Client: An arginine on one target helix meets both acidic and hydrophobic binder side chains. The target is a bacterial B3/B4 tRNA-binding domain-containing protein: MKYTVDKSVFELNPDIKFGILVGNDIKNSDTRPEDEERLRKAEAKMREKTKPDEIRELKNVKLYREVVKKSGINPNKYPPSVEAMFKRIVKGGQLPVINALVDLCNAVSIEKGISLGGHDLKDIHEDLEVRYSRKGDVFLPFGSEEYEDVEENELIFTSGNIVQTYKWLWRQSELGKLTLDSKHVFFQLVGFEYEEGSSLYEAMKDIEELIINRFQGNCTKYLVDINNQSIEF

My starting minibinder has 76 residues: HKYYFQIDPKEAVDKLDENPNAENVFLVAMTLLDGKVEDDDLIEKGIMLIEKYYAKTGDEGVKALIDKLLKYFYRR

The predicted pose of the binder on its target:
Amino acid sequence: MKYTVDKSVFELNPDIKFGILVGNDIKNSDTRPEDEERLRKAEAKMREKTKPDEIRELKNVKLYREVVKKSGINPNKYPPSVEAMFKRIVKGGQLPVINALVDLCNAVSIEKGISLGGHDLKDIHEDLEVRYSRKGDVFLPFGSEEYEDVEENELIFTSGNIVQTYKWLWRQSELGKLTLDSKHVFFQLVGFEYEEGSSLYEAMKDIEELIINRFQGNCTKYLVDINNQSIEF
Amino acid sequence: HKYYFQIDPKEAVDKLDENPNAENVFLVAMTLLDGKVEDDDLIEKGIMLIEKYYAKTGDEGVKALIDKLLKYFYRR
């Protein structure tokens, strides 16, 4: 299966990087006390270090908003989902407990201040793309039973014409959601640097460690950027 | 009835803010779960007001609405 970021996406920011992990034979579970403890510690640490009015100035959030705005999306109306998540946390809220895989991925996202999505490959039947939408692209929102037509020329992450994430980082599809039964997962992280110590590098390292050690799976890592715009997995 | 039809989501949230009661909690919850609200600040304000109401009252039915709202909007 191929994953491609269209060259037009790098025109929005030439430094943008897509960190990919493909996890196989993952053994998910209900959230354990130690899994929830990691999530709650991540939330507490962000709440300690960051005020609500500082969320938009977090390095990655600021850059996501700039990319979103340049693509023609209003980031105040359709913020990156991690911005909404971080705002809730610093205002004193908590994320819901779902399952170990979701909760630990969210913990890593909070710890590193980075966009991270997991997509169950059981629901992905066509090649994956980050591109602008076309007529015939459709989206099934979380919790919905009805497909929506997407507006043309909107930045999306998609499997063929079936959108996985609408308005790029705003909302995920019901298709590809992670469940207790998820075994083969496509992880997508979005960053702007890939050096040791960078948020993208460290987040990918942590997710790989979780796949191998917590979930007894195996993992292959890829980096997609302006110099290498597609991978096959 | 003033609530039976396509109420403006901001109006629903403002009513709960001004007059916290179970009816206005339910109105905001149903309005948000309809899935047509695209203003994330309004969504978060509505959820926080429902959480404030639960913290004050201990209403377990409101707790169930909170759990559903959080899974709908903040599950990844």

Consultant: That is Arg88, which forms salt bridges with binder Glu44 and Glu51 and lies against Leu70 and Tyr74. All structures and binding effects here are computed predictions, not measurements. Residues we mention up to 76 are the binder's; higher numbers are the target's.

Client: Is binding diminished with Phe5 to Arg, Glu44 to Leu and Arg76 to Gln?

Consultant: No, predicted binding is greatly enhanced, and this mutant becomes the template for further changes. Leu44 gives up the salt bridge but rests against target Lys87, Arg88 and Lys91, whose long hydrocarbon stems may suit leucine. Gln76 keeps a hydrogen bond to Ser81, loses one to the Leu116 backbone and meets Met85. Position 5 makes no lasting contact either way. No single change can take the credit.

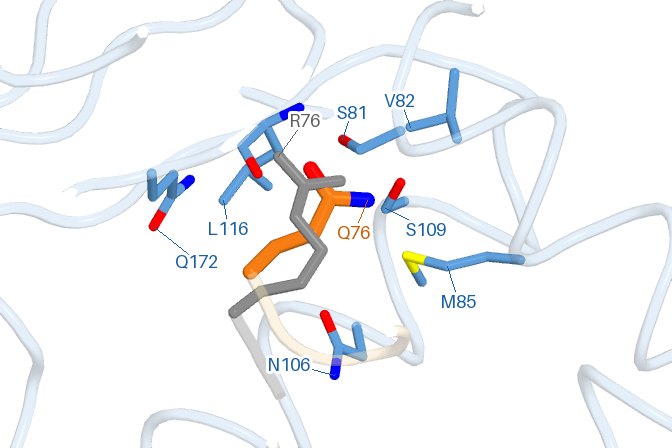
Arg76 to Gln near target Ser81, Met85 and Leu116, with the old side chain gray, the new orange and target residues blue. Each close-up shows one of several predicted models, with close polar atoms joined by dashes; only those that persist from model to model count as bonds in the text.

Client: Hypothetically, would Asp34 to Tyr, Leu44 to Asp and Lys52 to Ala make binding worse or better?

Consultant: Worse, by prediction. Asp44 pairs with target Lys91 but surrenders leucine's broader packing, which may outweigh the polar contacts gained elsewhere. Positions 34 and 52 have no steady partners, though they could act indirectly.

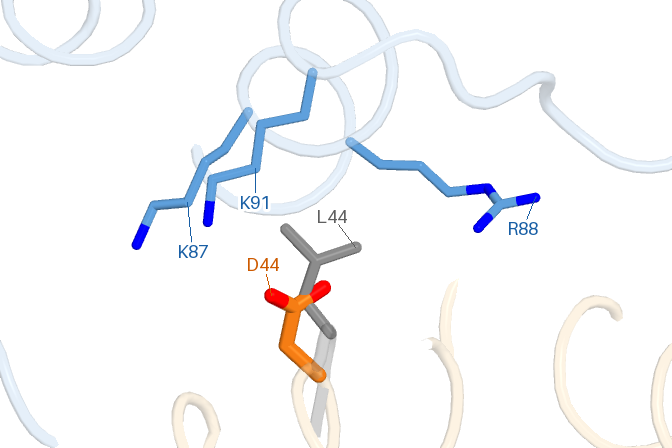
Leu44 to Asp beside target Lys87, Arg88 and Lys91.

Client: Is Arg75 to His likely to gain or lose affinity?

Consultant: It is expected to lose affinity. In the binder's terminal loop, histidine still touches target Ile98 and Phe142 and adds Val102, but the hydrogen bond to the Leu178 backbone disappears. The shorter side chain probably cannot reach it.

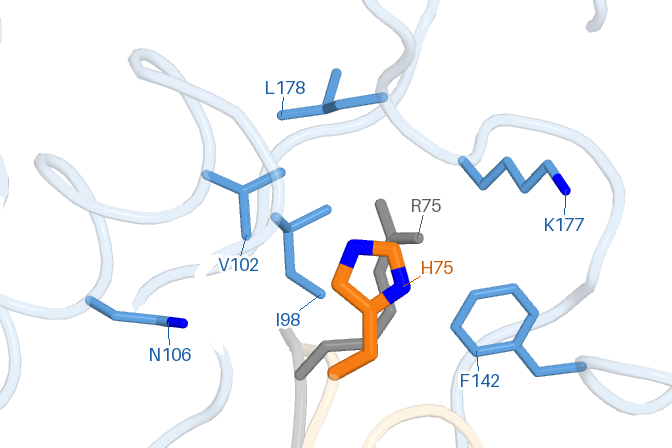
Arg75 to His with target Ile98, Val102, Phe142 and Leu178.

Client: Briefly: Lys71 to Trp and binding?

Consultant: Impairs it, as modelled. From the binder's fourth helix, tryptophan retains target Ile98 and reaches Phe142, while Arg75 loses Ile98. The bulky ring may compete for a surface the terminal loop already uses.

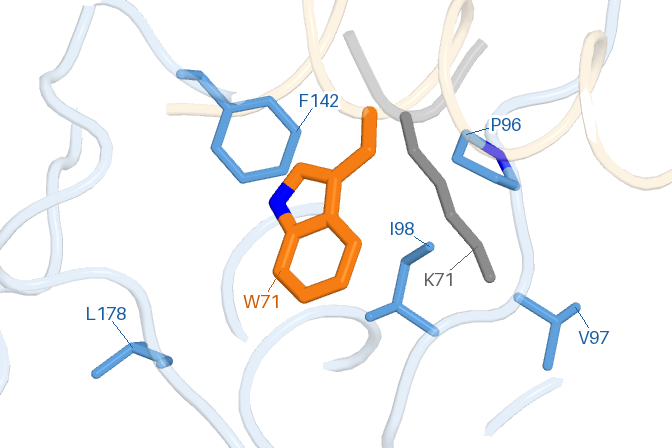
Lys71 to Trp near target Ile98 and Phe142.

Client: Imagine the template with only Tyr74 to Gln. How would affinity compare?

Consultant: Predicted affinity is much lower. The template's loop tyrosine lies against target Ala84, Met85 and Arg88. The mutant cannot be placed reliably, so I can only infer that a flexible, polar amide poorly replaces that broad ring.

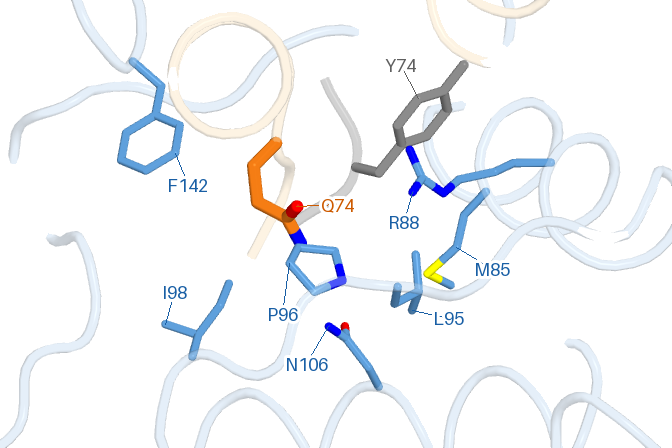
Tyr74 to Gln with target Met85, Arg88 and Leu95.

Client: Does Tyr72 to Lys diminish binding?

Consultant: No, it enhances predicted binding, and Lys72 joins the template. On the fourth helix, tyrosine only grazes target Phe142 and Arg171, and lysine just brushes Phe142. Binder Asp40 gains a salt bridge to Arg171, which may help; position 72's own contacts explain little.

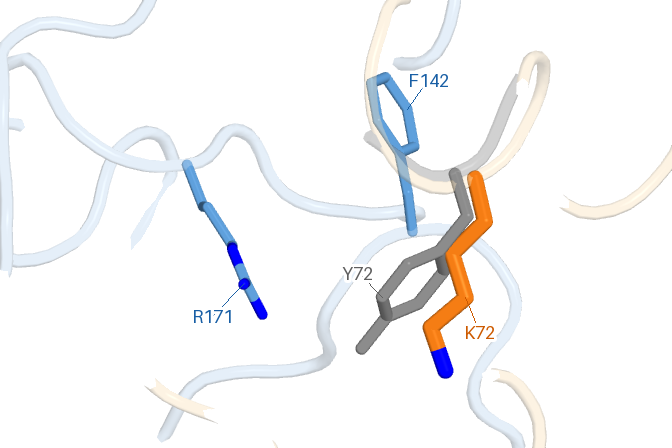
Tyr72 to Lys beside target Phe142 and Arg171.

Client: Would Arg75 to Tyr with Gln76 to Arg bind worse or better?

Consultant: Better, the predictions say, and both carry forward. Tyr75 preserves the packing against target Ile98, Phe142 and Lys177 and the bond to Leu178, without holding a positive charge near Lys177. Arg76 trades Met85 for a hydrogen bond to the Leu116 backbone, and Tyr74 gains Leu95 and Pro96. Relieved repulsion and the restored bond could both contribute.

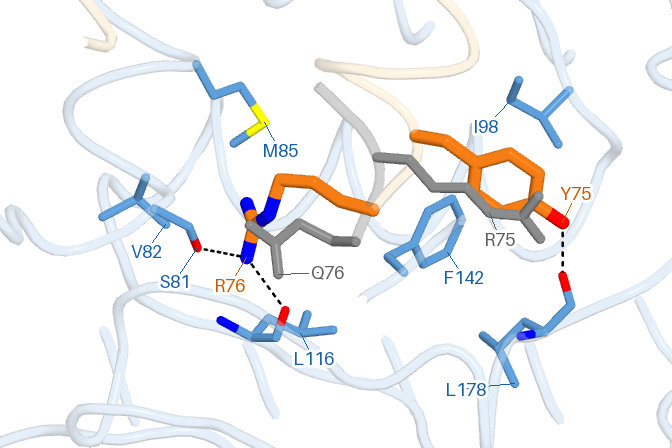
Arg75 to Tyr and Gln76 to Arg among target Ile98, Leu116, Phe142 and Leu178.

Client: Assess Asp41 to Leu: affinity gained or lost?

Consultant: A large loss is predicted. Asp41, on the binder's third helix, forms a salt bridge with target Lys87 that leucine cannot make. That suggests the charge pair matters, although the mutant has no dependable pose to inspect.

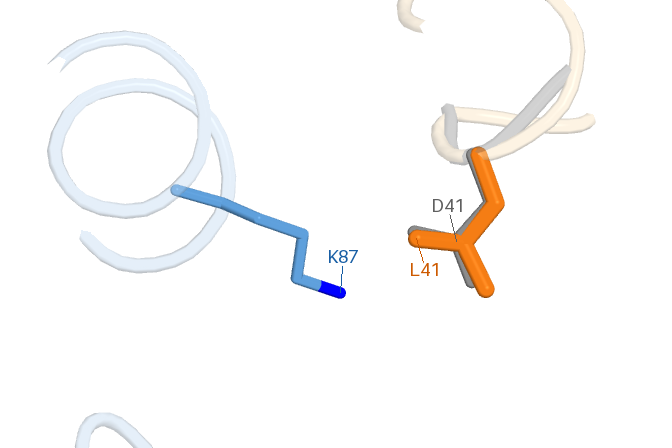
Asp41 to Leu, laid onto the template's pose, beside target Lys87.

Client: In short, what do Lys72 to Thr, Tyr74 to Phe and Tyr75 to Phe do to binding?

Consultant: They severely impair predicted binding, leaving the placement uncertain. Both loop rings lose their hydroxyls, which might disturb Tyr75's bond to target Leu178 or Tyr74's fit against Arg88, Leu95 and Pro96. Threonine also suits helices less than lysine does. These effects cannot be separated.

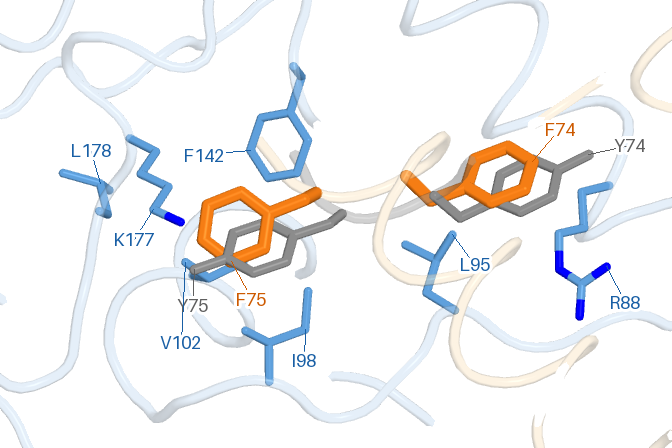
Tyr74 to Phe and Tyr75 to Phe with target Arg88, Leu95, Phe142 and Leu178.

Client: Picture the template with just Lys36 to His and Met48 to Arg. How does affinity compare?

Consultant: Computed affinity is lower. The loop's salt bridge from Lys36 to target Glu148 becomes a hydrogen bond. Arg48, on the third helix, touches Lys91 as methionine does, but brings like charges together. Either could be costly.

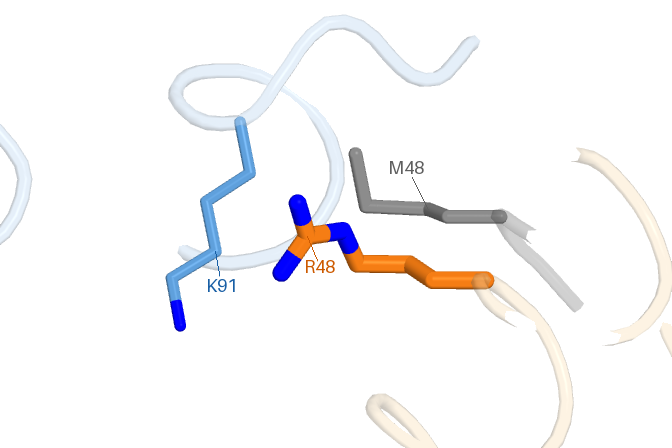
Met48 to Arg beside target Lys91.

Client: Is binding diminished by Glu38 to Lys, Glu51 to Arg and Tyr75 to Phe?

Consultant: Yes, sharply, in the prediction, and no trustworthy pose emerges. In the template, Glu38 leans on target Trp170, Glu51 pairs with Arg88 and Tyr75 bonds to Leu178. Reversing two charges against a largely basic site plausibly hurts, as might removing the hydroxyl.

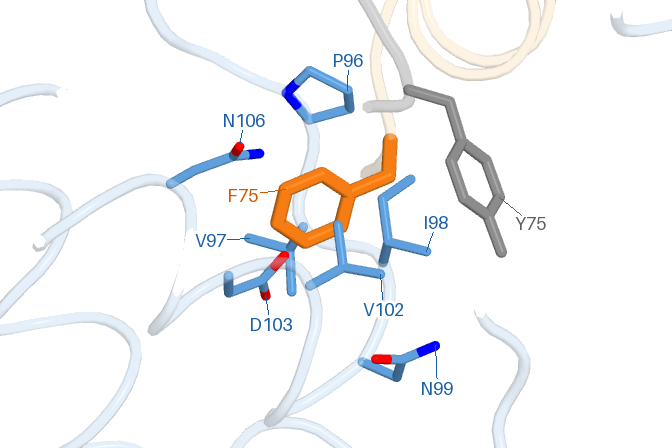
Tyr75 to Phe, laid onto the template's pose, near target Ile98, Val102 and Asn106.

Client: Suppose we make Tyr75 to Gln and Arg76 to Gln: worse or better?

Consultant: Modelled binding is worse. Gln75 keeps target Ile98 and Phe142 but loses Lys177, while Gln76 bonds to Ser81 and touches Met85. The backbone hydrogen bonds to Leu178 and Leu116 both vanish, a likely cause.

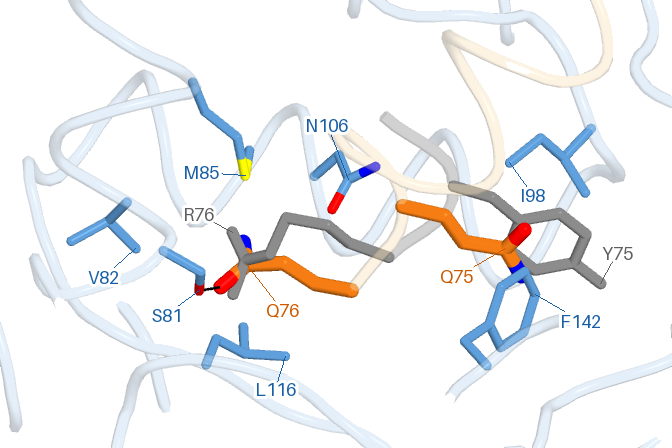
Tyr75 to Gln and Arg76 to Gln among target Ser81, Met85, Ile98 and Phe142.

Client: Should Val37 to Met with Tyr74 to Arg gain or lose affinity?

Consultant: It is predicted to lose a great deal. The pose shifts: position 74 leaves target Arg88, Leu95 and Pro96 for Ile98, Phe142 and Leu178, Tyr75's partners in the template. Leu70 also loses Arg88, and Met37 lacks valine's faint touch on Arg171. Arginine may be unwelcome where the ring sits beside Arg88.

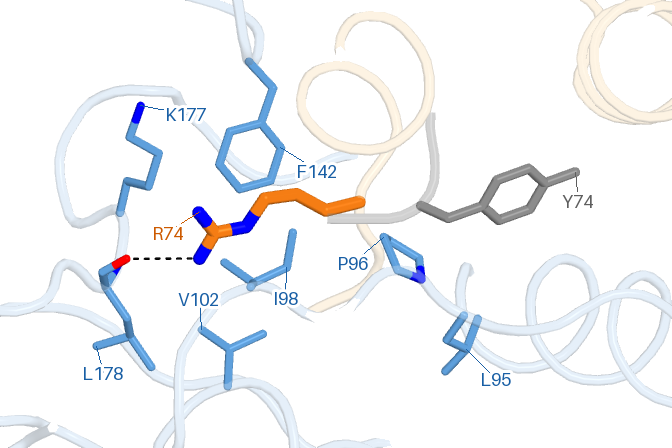
Tyr74 to Arg with target Leu95, Pro96, Ile98, Phe142 and Leu178.

Client: Briefly: Glu38 to Arg, Leu70 to Ser and Arg76 to Leu?

Consultant: They strongly impair computed binding. Leu76 nestles among target Val102, Cys105, Leu116, Gly117 and Leu178 but forfeits the backbone bond. Ser70 swaps packing against Arg88 for a hydrogen bond, and Tyr74 loses Pro96. Arg38 keeps Trp170 and adds Tyr78, yet brings positive charge to a basic site. The extra contacts apparently do not compensate.

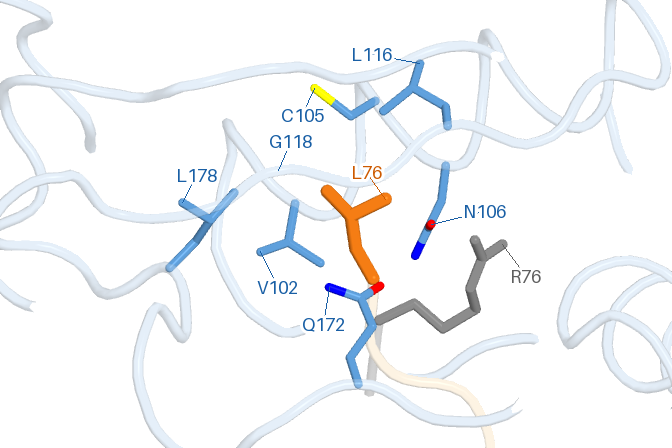
Arg76 to Leu among target Val102, Cys105, Leu116 and Leu178.

Client: Imagine only His1 to Lys. How would affinity compare?

Consultant: Expected affinity is roughly unchanged, so the template keeps His1. Neither side chain at this terminus steadily touches the target.

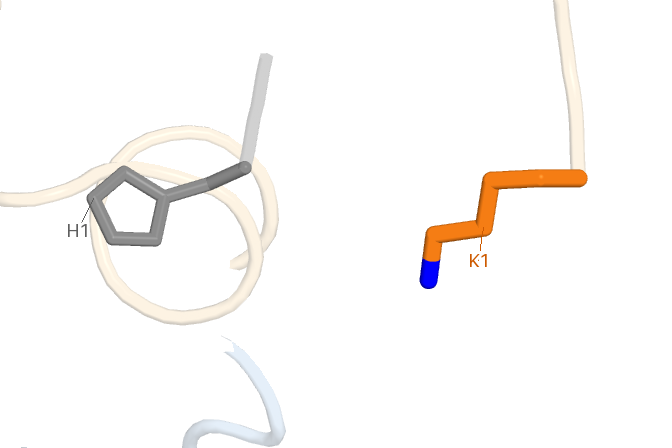
His1 to Lys, with the template laid onto the mutant's pose and no target residue close enough to draw.

Client: Do Asp41 to Asn, Leu70 to Ile and Tyr75 to Phe diminish binding?

Consultant: Yes, predicted binding falls steeply, with no reliable placement. Asparagine lacks the charge that pairs with target Lys87, isoleucine reshapes the surface facing Arg88 and Pro96, and phenylalanine may lose the Leu178 bond. Any could be responsible.

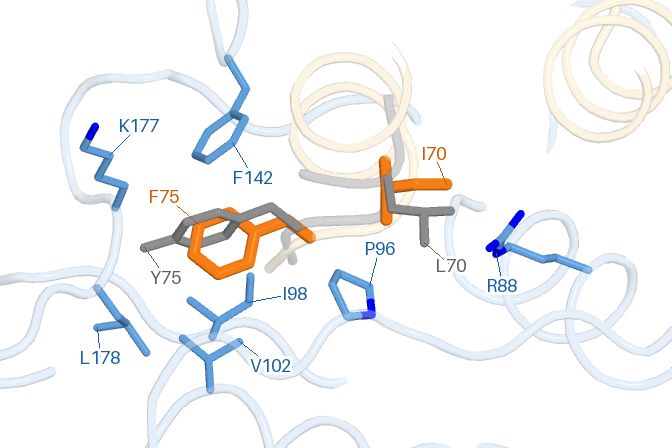
Leu70 to Ile and Tyr75 to Phe near target Arg88, Pro96, Phe142 and Leu178.

Client: Which design is best overall?

Consultant: The template carrying Phe5 to Arg, Glu44 to Leu, Tyr72 to Lys and Arg75 to Tyr, with Arg76 as at the start. Its interface is confidently modelled, and it is predicted to bind far better than the starting design: HKYYRQIDPKEAVDKLDENPNAENVFLVAMTLLDGKVEDDDLILKGIMLIEKYYAKTGDEGVKALIDKLLKKFYYR

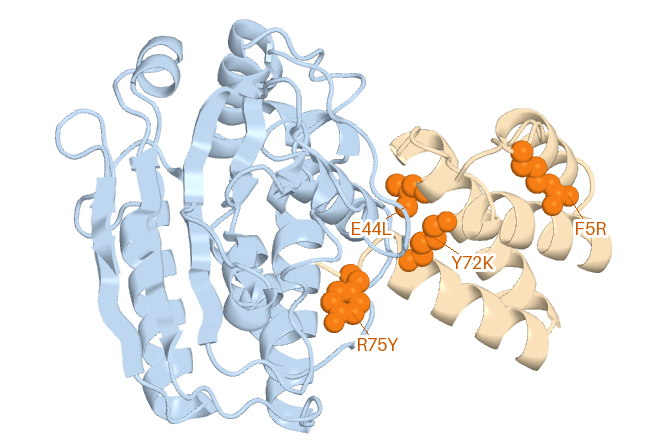
The whole final complex, target pale blue and binder pale orange, with side chains that differ from the start as orange spheres.

Client: So what does this target want from a binder?

Consultant: Along the target's basic helix, the predictions favor charge pairing combined with packing: Asp41 for Lys87, Glu51 for Arg88, and nonpolar Leu44, Met48 and Leu70 against the basic side chains. Nearby, Asp40 pairs with Arg171 and Lys36 with Glu148.

In the terminal loop, they favor Tyr74's ring against Arg88, Leu95 and Pro96, Tyr75 covering Ile98 and Phe142 while bonding to the Leu178 backbone, and Arg76 reaching the Leu116 backbone. Single changes support the roles of positions 41, 74 and 75; the other roles rest on combined changes or contacts alone.

The predictions disfavor removing Asp41's charge or Tyr74's ring, giving up those backbone bonds, and placing tryptophan at 71, and they prefer lysine to tyrosine at 72. Less certainly, they argue against phenylalanine at 75 and positive charge at 38, 48 or 51.